Tuning an antibody against a Proteus mirabilis fimbrial subunit

The target is a fimbrial subunit from Proteus mirabilis, or possibly one domain of it. Its site consists mostly of loops and neighbouring strands, mixing charged side chains, exposed backbone and small hydrophobic patches.

Target sequence: MTNELRFFFGKNVGINKVDGINYTESVNYTLVCDANLKGWDLGLSIIGPKTQFDEAALQTNIPDLGIHLTQDGKPFKLNERIAISPDSPPVIQAVPVKRPGSTLPEGAFEVSATLLAEYQ

Starting antibody Fv: VH: EVQLLESGGGLVQPGGSLRLSCAASGFTFSDYAMSWVRQAPGKGLEWVSAISADGSSTYYADSVKGRFTISRDNSKNTLYLQMNSLRAEDTAVYYCVKDGGDSWGYDPEGQESWGRGTTVTVSS VL: QSVLTQPPSVSEAPGQRVTIACSGSSSNIKSLSLSWYQQLPGKAPTLLIYYNDERPSGVSDRFSGSKSGTSASLAISGLQSEDEADYYCAARIKNANIWVFGGGTKVTVL

Predicted structure:
Amino acid sequence: MTNELRFFFGKNVGINKVDGINYTESVNYTLVCDANLKGWDLGLSIIGPKTQFDEAALQTNIPDLGIHLTQDGKPFKLNERIAISPDSPPVIQAVPVKRPGSTLPEGAFEVSATLLAEYQ
Amino acid sequence: EVQLLESGGGLVQPGGSLRLSCAASGFTFSDYAMSWVRQAPGKGLEWVSAISADGSSTYYADSVKGRFTISRDNSKNTLYLQMNSLRAEDTAVYYCVKDGGDSWGYDPEGQESWGRGTTVTVSS
Amino acid sequence: QSVLTQPPSVSEAPGQRVTIACSGSSSNIKSLSLSWYQQLPGKAPTLLIYYNDERPSGVSDRFSGSKSGTSASLAISGLQSEDEADYYCAARIKNANIWVFGGGTKVTVL
């Protein structure tokens, strides 16, 4: 199963508020499992380019700006599979982060990634 | 080796003011978020305040909001807590805490570290 | 405003395993990043567990963390007298911009 994840932050985002906490959003997703494979372990991953400063941050078109991803509060490293149970799927959250010591330009941005669920 | 040395504690009357300092060494201070955590005598831990690595974001517990001000001077590797309008319930050991990253609560390698604390006593 | 509840004390014999529960009051803790701290008598707290189940370098593998959807647990295996301390769970609650500690659990080695 694959889903496209899209992250959009409009012109009302305060660049001085990008601190790894502000603008945190939950990622909505649904796992649809074949009933014949009930009880099988699933692997979950988010596929996309990672930043140079944070392996769990999706690279945006702004070099110093990424989207940090968590699964059940723990960093969700891009392009790495985690084992999950379909009966208790992880809560995925996304939050903008900036490269340490950088200053962000003003403006809106949008970035996308693929959420991949596969049987193991 | 990470070192965090708190100072500025002491005895003060209710309504008074005190400024705590935390001298940091053994790491690039300006790369890391910082917090103050306190512990009243015989009680548990209570978070007080946090500040981002560049100082642009500050956070406060409701119990101290409007009375305490966190700040940092990255050129002096020093974290501060200005405490005004002190109350008896502010009596505690105050710990300086280094976060593991520049965003408060982001610690990819478990690098959080605590100082030894400085004691503040608010009493008539 | 503590939203994390711990038992006030637990005890067990040397060499045995002890567990400490940490639960949210009415809130699901599933999305939270849980950490655990050890505070030896008269000392500052030290980090034992972060990100629910990760150990910092230098922390013994006798300490392990886990989290289900409604509670977290710290386990100490091979209990030693040096493990007598207060243990705190904690979480940063990002949408409220606060850091919350549990009330603490005193571990006694019998």

Binder residues are marked HC for heavy chain or LC for light chain, and unmarked residues belong to the target. Numbering is sequential along each chain. All structures and effects on binding are a prediction model's presumably sensible guesses rather than measurements. Each step modifies the best design so far, called the template.

We begin with S to N at LC position 33 and D to Q at LC position 53. The serine rests against G73, and the aspartate forms a salt bridge with K74. Does this variant gain or lose affinity? It is predicted to lose a great deal, so the template stays. No reliable binding arrangement emerges. Crowding at G73 or the missing charge pair could be responsible.

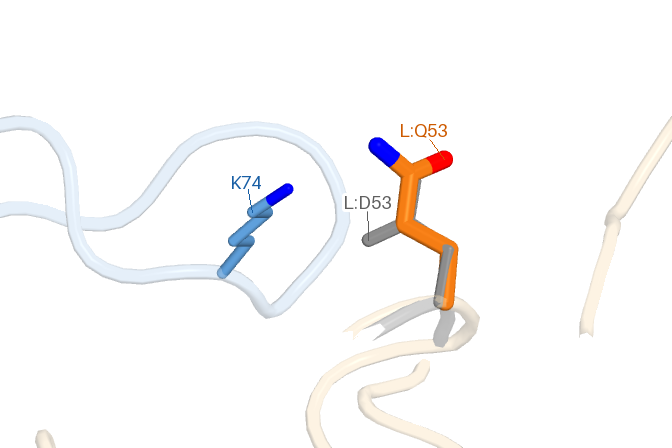
D to Q at LC position 53 is overlaid on the earlier pose beside K74, with the old side chain gray, the new one orange and target residues blue. In every panel, a dashed line is a polar contact in that particular model; some don't hold up in repeat predictions, and the text doesn't count them.

Now take S to G at LC position 31 and Y to L at LC position 51. The serine touches V91 and shares a backbone hydrogen bond with G73, while the tyrosine lies against K74 and P75. Is this a gain or a loss for binding, in your view? Seemingly neither: the prediction is a wash, and the template stands. Glycine keeps the backbone bond and leucine keeps P75. New contacts elsewhere, with N16, N22 and T24, may offset those lost.

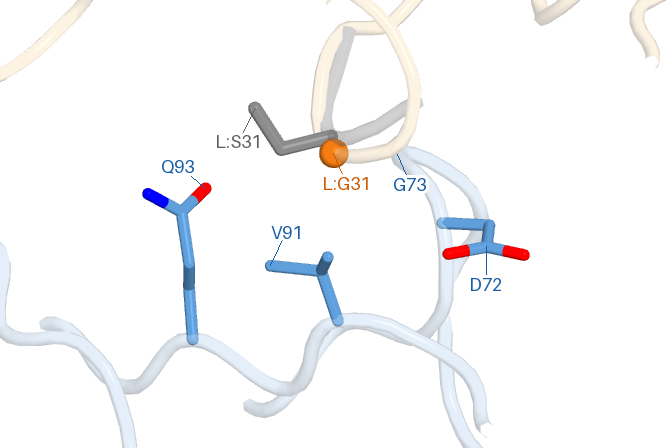
S to G at LC position 31 is shown with D72, G73, V91 and Q93.

Consider K to R at LC position 30, S to K at LC position 33 and N to D at LC position 97. The lysine pairs with D72, hydrogen-bonds to S88 and touches P90 and V91. The serine meets G73, and the asparagine grazes I21. Does binding go up, go down or stay flat? Far down, as modelled, and the variant is dropped. Its position on the target is uncertain, though bulkier side chains may fit poorly around D72 and G73.

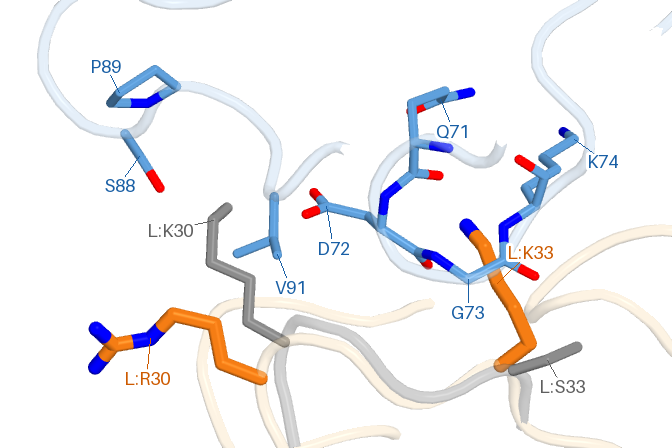
K to R at LC position 30 and S to K at LC position 33 are overlaid on the earlier pose near D72, G73 and S88.

Next come S to N at HC position 103 and Y to W at LC position 51. The serine hydrogen-bonds to the D19 backbone, and the tyrosine covers K74 and P75. Is affinity gained or lost? Predicted affinity rises, and this becomes the template. Asparagine settles against D19, G20 and V97, while tryptophan keeps the tyrosine's partners. HC S56 and HC Y59 add hydrogen bonds to N16 and N22, respectively. Broader heavy-chain contact may help, but neither substitution is tested alone.

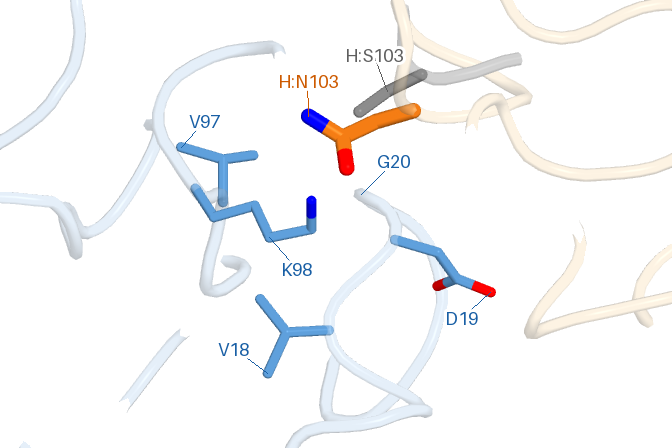
S to N at HC position 103 is shown with D19, G20 and V97.

This step pairs S to A at LC position 31, beside G73 and V91, with W to Y at LC position 51, against K74 and P75. Would you call it a gain or a loss? A predicted gain, and both are carried forward. Alanine keeps the backbone bond to G73 and the V91 contact, and the restored tyrosine keeps both partners. Alanine may suit the nonpolar valine, but the unchanged contacts leave the gain unexplained.

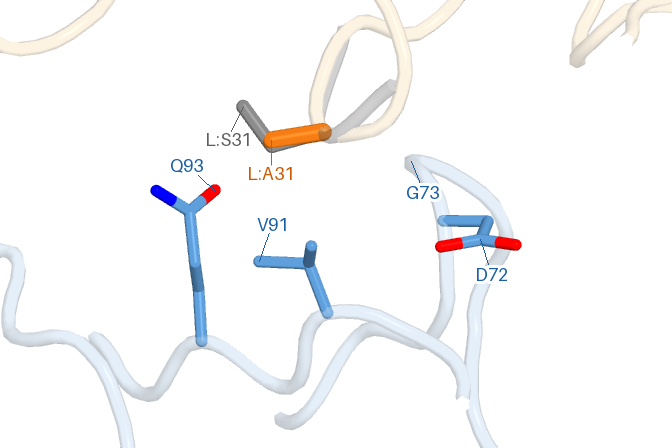
S to A at LC position 31 is shown with G73 and V91.

Try Y to F at HC position 59, N to Q at HC position 103 and K to Y at LC position 30. The original tyrosine hydrogen-bonds to D19 and N22 and touches I21. The asparagine contacts D19, G20 and V97, and the lysine holds D72 and S88. Up, down or flat? Sharply down in the prediction, so the template stays. No dependable complex is found. Phenylalanine lacks the bonding hydroxyl and tyrosine lacks lysine's charge, either of which could matter.

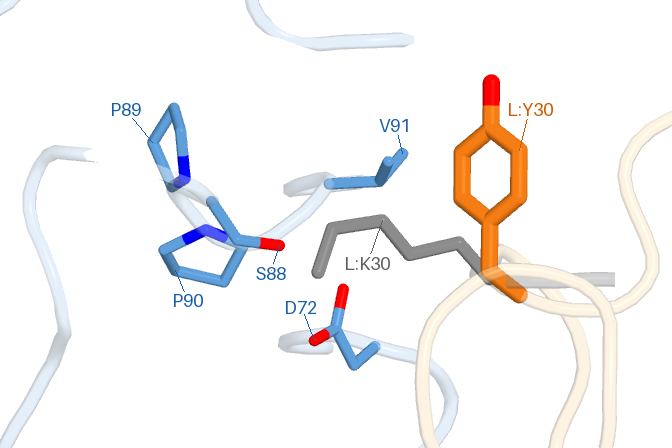
K to Y at LC position 30 is overlaid on the earlier pose near D72, S88 and V91.

Now make S to D at HC position 56 and P to R at HC position 108. The serine hydrogen-bonds to the N16 backbone, while the proline has no lasting target contact. Does the variant gain or lose affinity? It loses predicted affinity and is set aside. Neither new residue steadily engages the target, and the bonds from HC S57 to D19 and HC Y106 to D54 disappear. Aspartate may be unwelcome near the acidic D19.

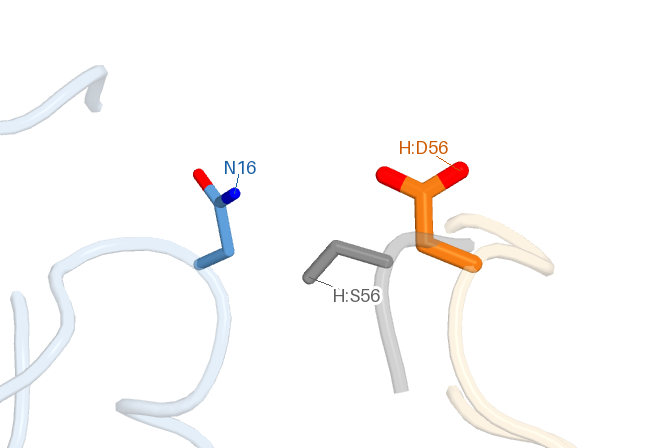
S to D at HC position 56 is shown with N16.

Take S to N at HC position 57, D to Y at HC position 102 and L to N at LC position 32. The serine hydrogen-bonds to D19, the aspartate touches P100, and the leucine brushes D72 and G73. A gain or a loss, would you say? A computed gain, making this the template. HC N57 bonds to both D19 and the N16 backbone, and HC Y102 spreads across K98, P100 and G101, while LC N32 remains peripheral. LC K30 adds a bond to the P89 backbone. The extra bonding and broad ring plausibly help, though their contributions cannot be separated.

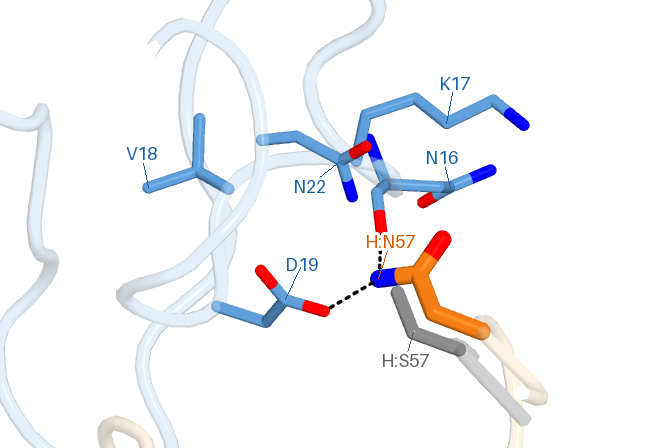
S to N at HC position 57 is shown with N16, D19 and N22.

Consider N to D at LC position 32 and N to S at LC position 52. The former asparagine skims D72, G73 and Q93, and the latter hydrogen-bonds to the D72 backbone. Is binding up, down or flat? Predicted binding is far down, and the template holds. Serine loses the bond, perhaps because it is too short, and the new aspartate sits near D72, where like charges may repel.

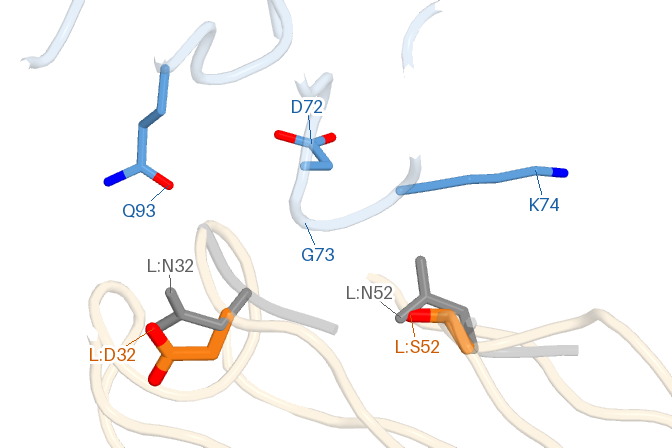
N to D at LC position 32 and N to S at LC position 52 are shown with D72, G73 and K74.

Another step combines K to Y at LC position 30, S to N at LC position 33 and I to M at LC position 98. The lysine engages D72, S88, P89 and V91, the serine meets G73, and the isoleucine touches I21. Is affinity gained or lost? A large loss is predicted, and nothing is kept. The antibody cannot be placed reliably. The first two substitutions also appear in earlier large losses, which casts suspicion on both without isolating either.

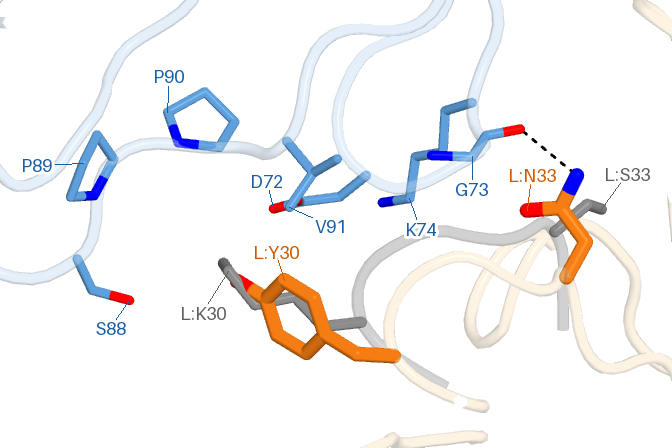
K to Y at LC position 30 and S to N at LC position 33 are shown with D72, G73 and V91.

Next are S to A at LC position 33 and K to P at LC position 94. The serine abuts G73, while the lysine bonds to the G20 backbone and touches T24. Do you expect a gain or a loss? Seemingly neither, as computed, so the template remains. Alanine still meets G73, and proline keeps T24 without the G20 bond. Small size may matter more than a hydroxyl at LC position 33.

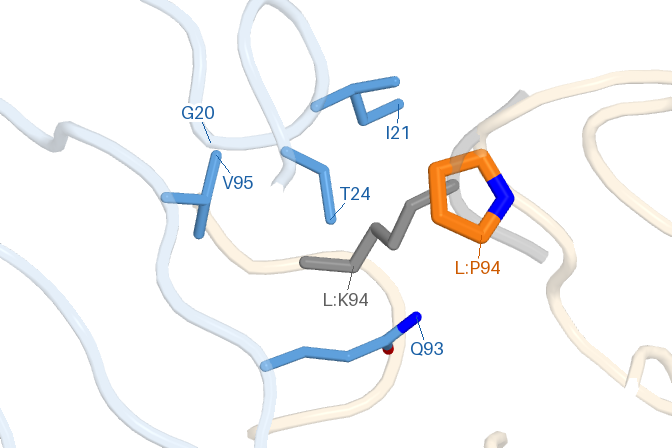
K to P at LC position 94 is shown with G20, I21 and T24.

Now K to P at LC position 94 accompanies Y to W at HC position 102. The lysine contacts G20 and T24, and the tyrosine spans K98, P100 and G101. Up, down or flat? About flat in the prediction, leaving the template unchanged. Tryptophan retains only P100, and proline again touches T24. The surrendered contacts appear dispensable here.

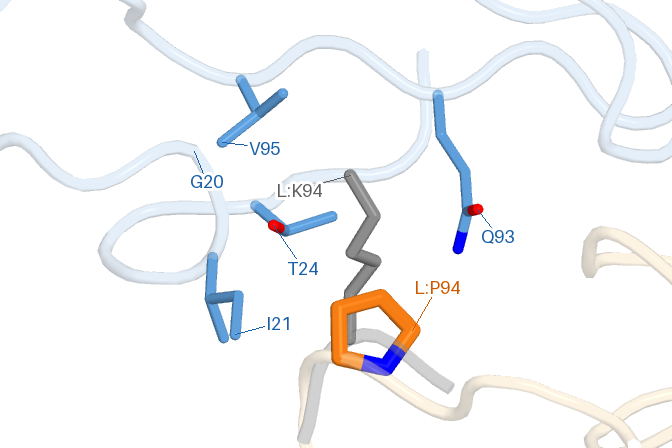
K to P at LC position 94 is shown among G20, T24, Q93 and V95.

Try Y to R at LC position 51 and E to K at LC position 54. The tyrosine lies on K74 and P75, and the glutamate forms a salt bridge with K74. Does affinity rise or fall? Modelled affinity falls steeply, and the variant is dropped. Arginine keeps only P75, and the new lysine finds no steady partner. Two added positive charges probably sit poorly beside K74.

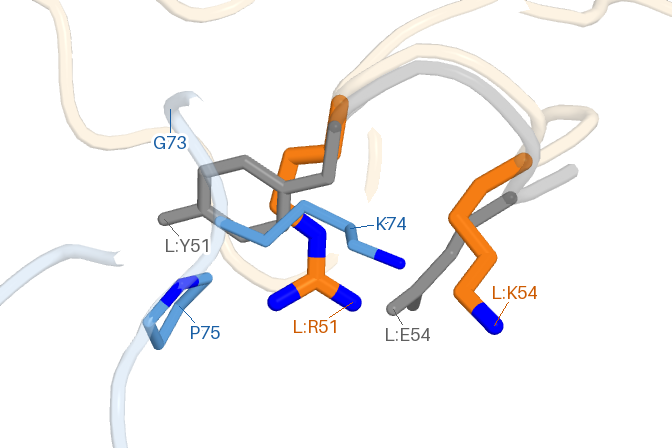
Y to R at LC position 51 and E to K at LC position 54 are shown with K74 and P75.

Take Y to K at HC position 59, which contacts D19, I21 and N22, with Y to T at LC position 51, which covers K74 and P75. Is that a gain or a loss, in your view? A predicted loss, so the template stays. Lysine forms a salt bridge with D19 and keeps I21 but gives up N22. Threonine misses P75, and LC E54 loses its pairing with K74. The new salt bridge apparently cannot repay these losses.

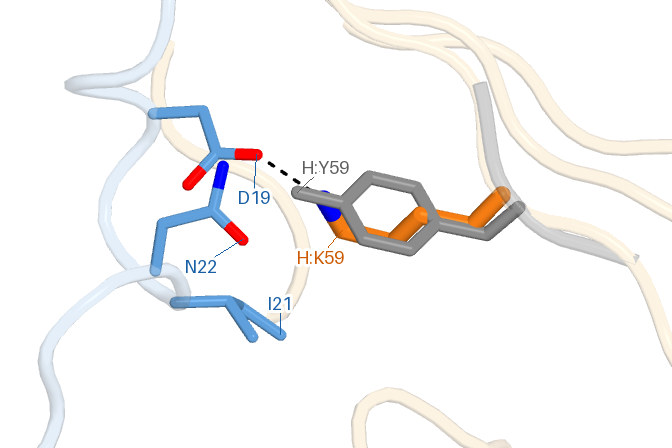
Y to K at HC position 59 is shown with D19, I21 and N22.

Consider S to T at HC position 52 and Y to A at LC position 51. The serine only grazes D19, while the tyrosine rests on K74 and P75. Does binding move up, move down or stay flat? Down, as modelled, and neither is kept. Threonine meets D19 more fully, but alanine scarcely reaches K74 and leaves P75 uncovered. Losing the ring's surface is a likely cost.

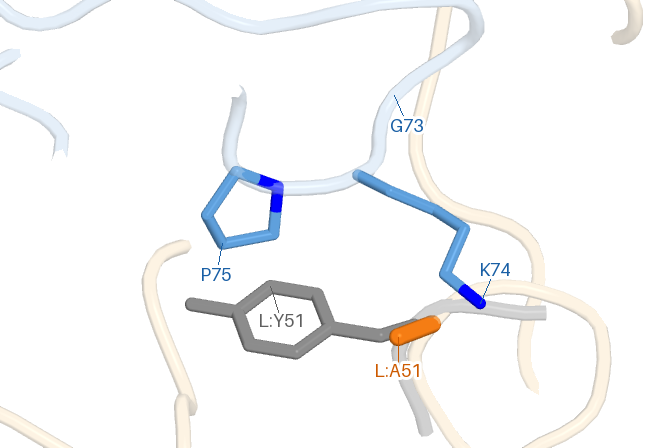
Y to A at LC position 51 is shown with G73, K74 and P75.

Now combine W to Y at HC position 104, Q to L at HC position 111 and N to D at LC position 52. The tryptophan lies against I21 and shares a backbone bond with D19. The glutamine has no stable target contact, and the asparagine bonds to the D72 backbone. Is affinity gained or lost? Predicted affinity drops, and the template stands. Tyrosine shifts to G20, H68, V95 and V97, while HC Y102 leaves P100. Aspartate loses the D72 bond, and LC D53 loses its salt bridge. Either the loop rearrangement or the added acid could be responsible.

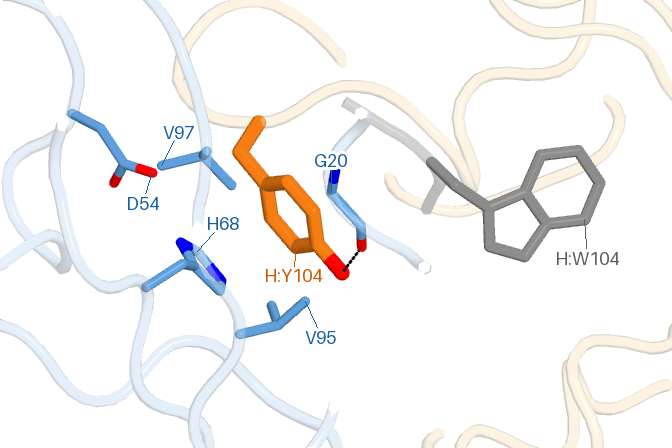
W to Y at HC position 104 is shown near G20, H68, V95 and V97, with the old binder overlaid on the new pose.

The best design is the template from the eighth step, predicted to bind far better than the start. It carries S to N at HC positions 57 and 103, D to Y at HC position 102, S to A at LC position 31 and L to N at LC position 32.

Final design: VH: EVQLLESGGGLVQPGGSLRLSCAASGFTFSDYAMSWVRQAPGKGLEWVSAISADGSNTYYADSVKGRFTISRDNSKNTLYLQMNSLRAEDTAVYYCVKDGGYNWGYDPEGQESWGRGTTVTVSS VL: QSVLTQPPSVSEAPGQRVTIACSGSSSNIKANSLSWYQQLPGKAPTLLIYYNDERPSGVSDRFSGSKSGTSASLAISGLQSEDEADYYCAARIKNANIWVFGGGTKVTVL

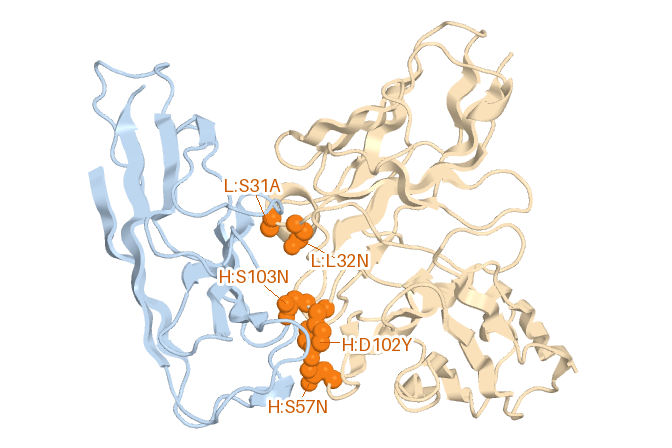
The final complex shows the target in pale blue and the binder in pale orange, with side chains that differ from the start as orange spheres.

Because substitutions come in groups, preferences at single positions are inferences. The predictions favor a light chain fitted closely around D72 to P75. That means lysine at LC position 30 for D72, small residues at LC positions 31 and 33, and asparagine at LC position 52 for the target's backbone. They also favor a large aromatic or hydrophobic residue at LC position 51 over P75, and acids at LC positions 53 and 54 for K74.

On the heavy chain, the predictions favor neutral hydrogen-bonding side chains at HC positions 56, 57 and 59, facing N16, D19 and N22. They also favor an aromatic ring at HC position 102 over P100, asparagine at HC position 103 beside V97, and tryptophan at HC position 104 against I21. They argue against extra acids near D19 or D72, positive charges near K74, and added bulk at LC positions 30 and 33.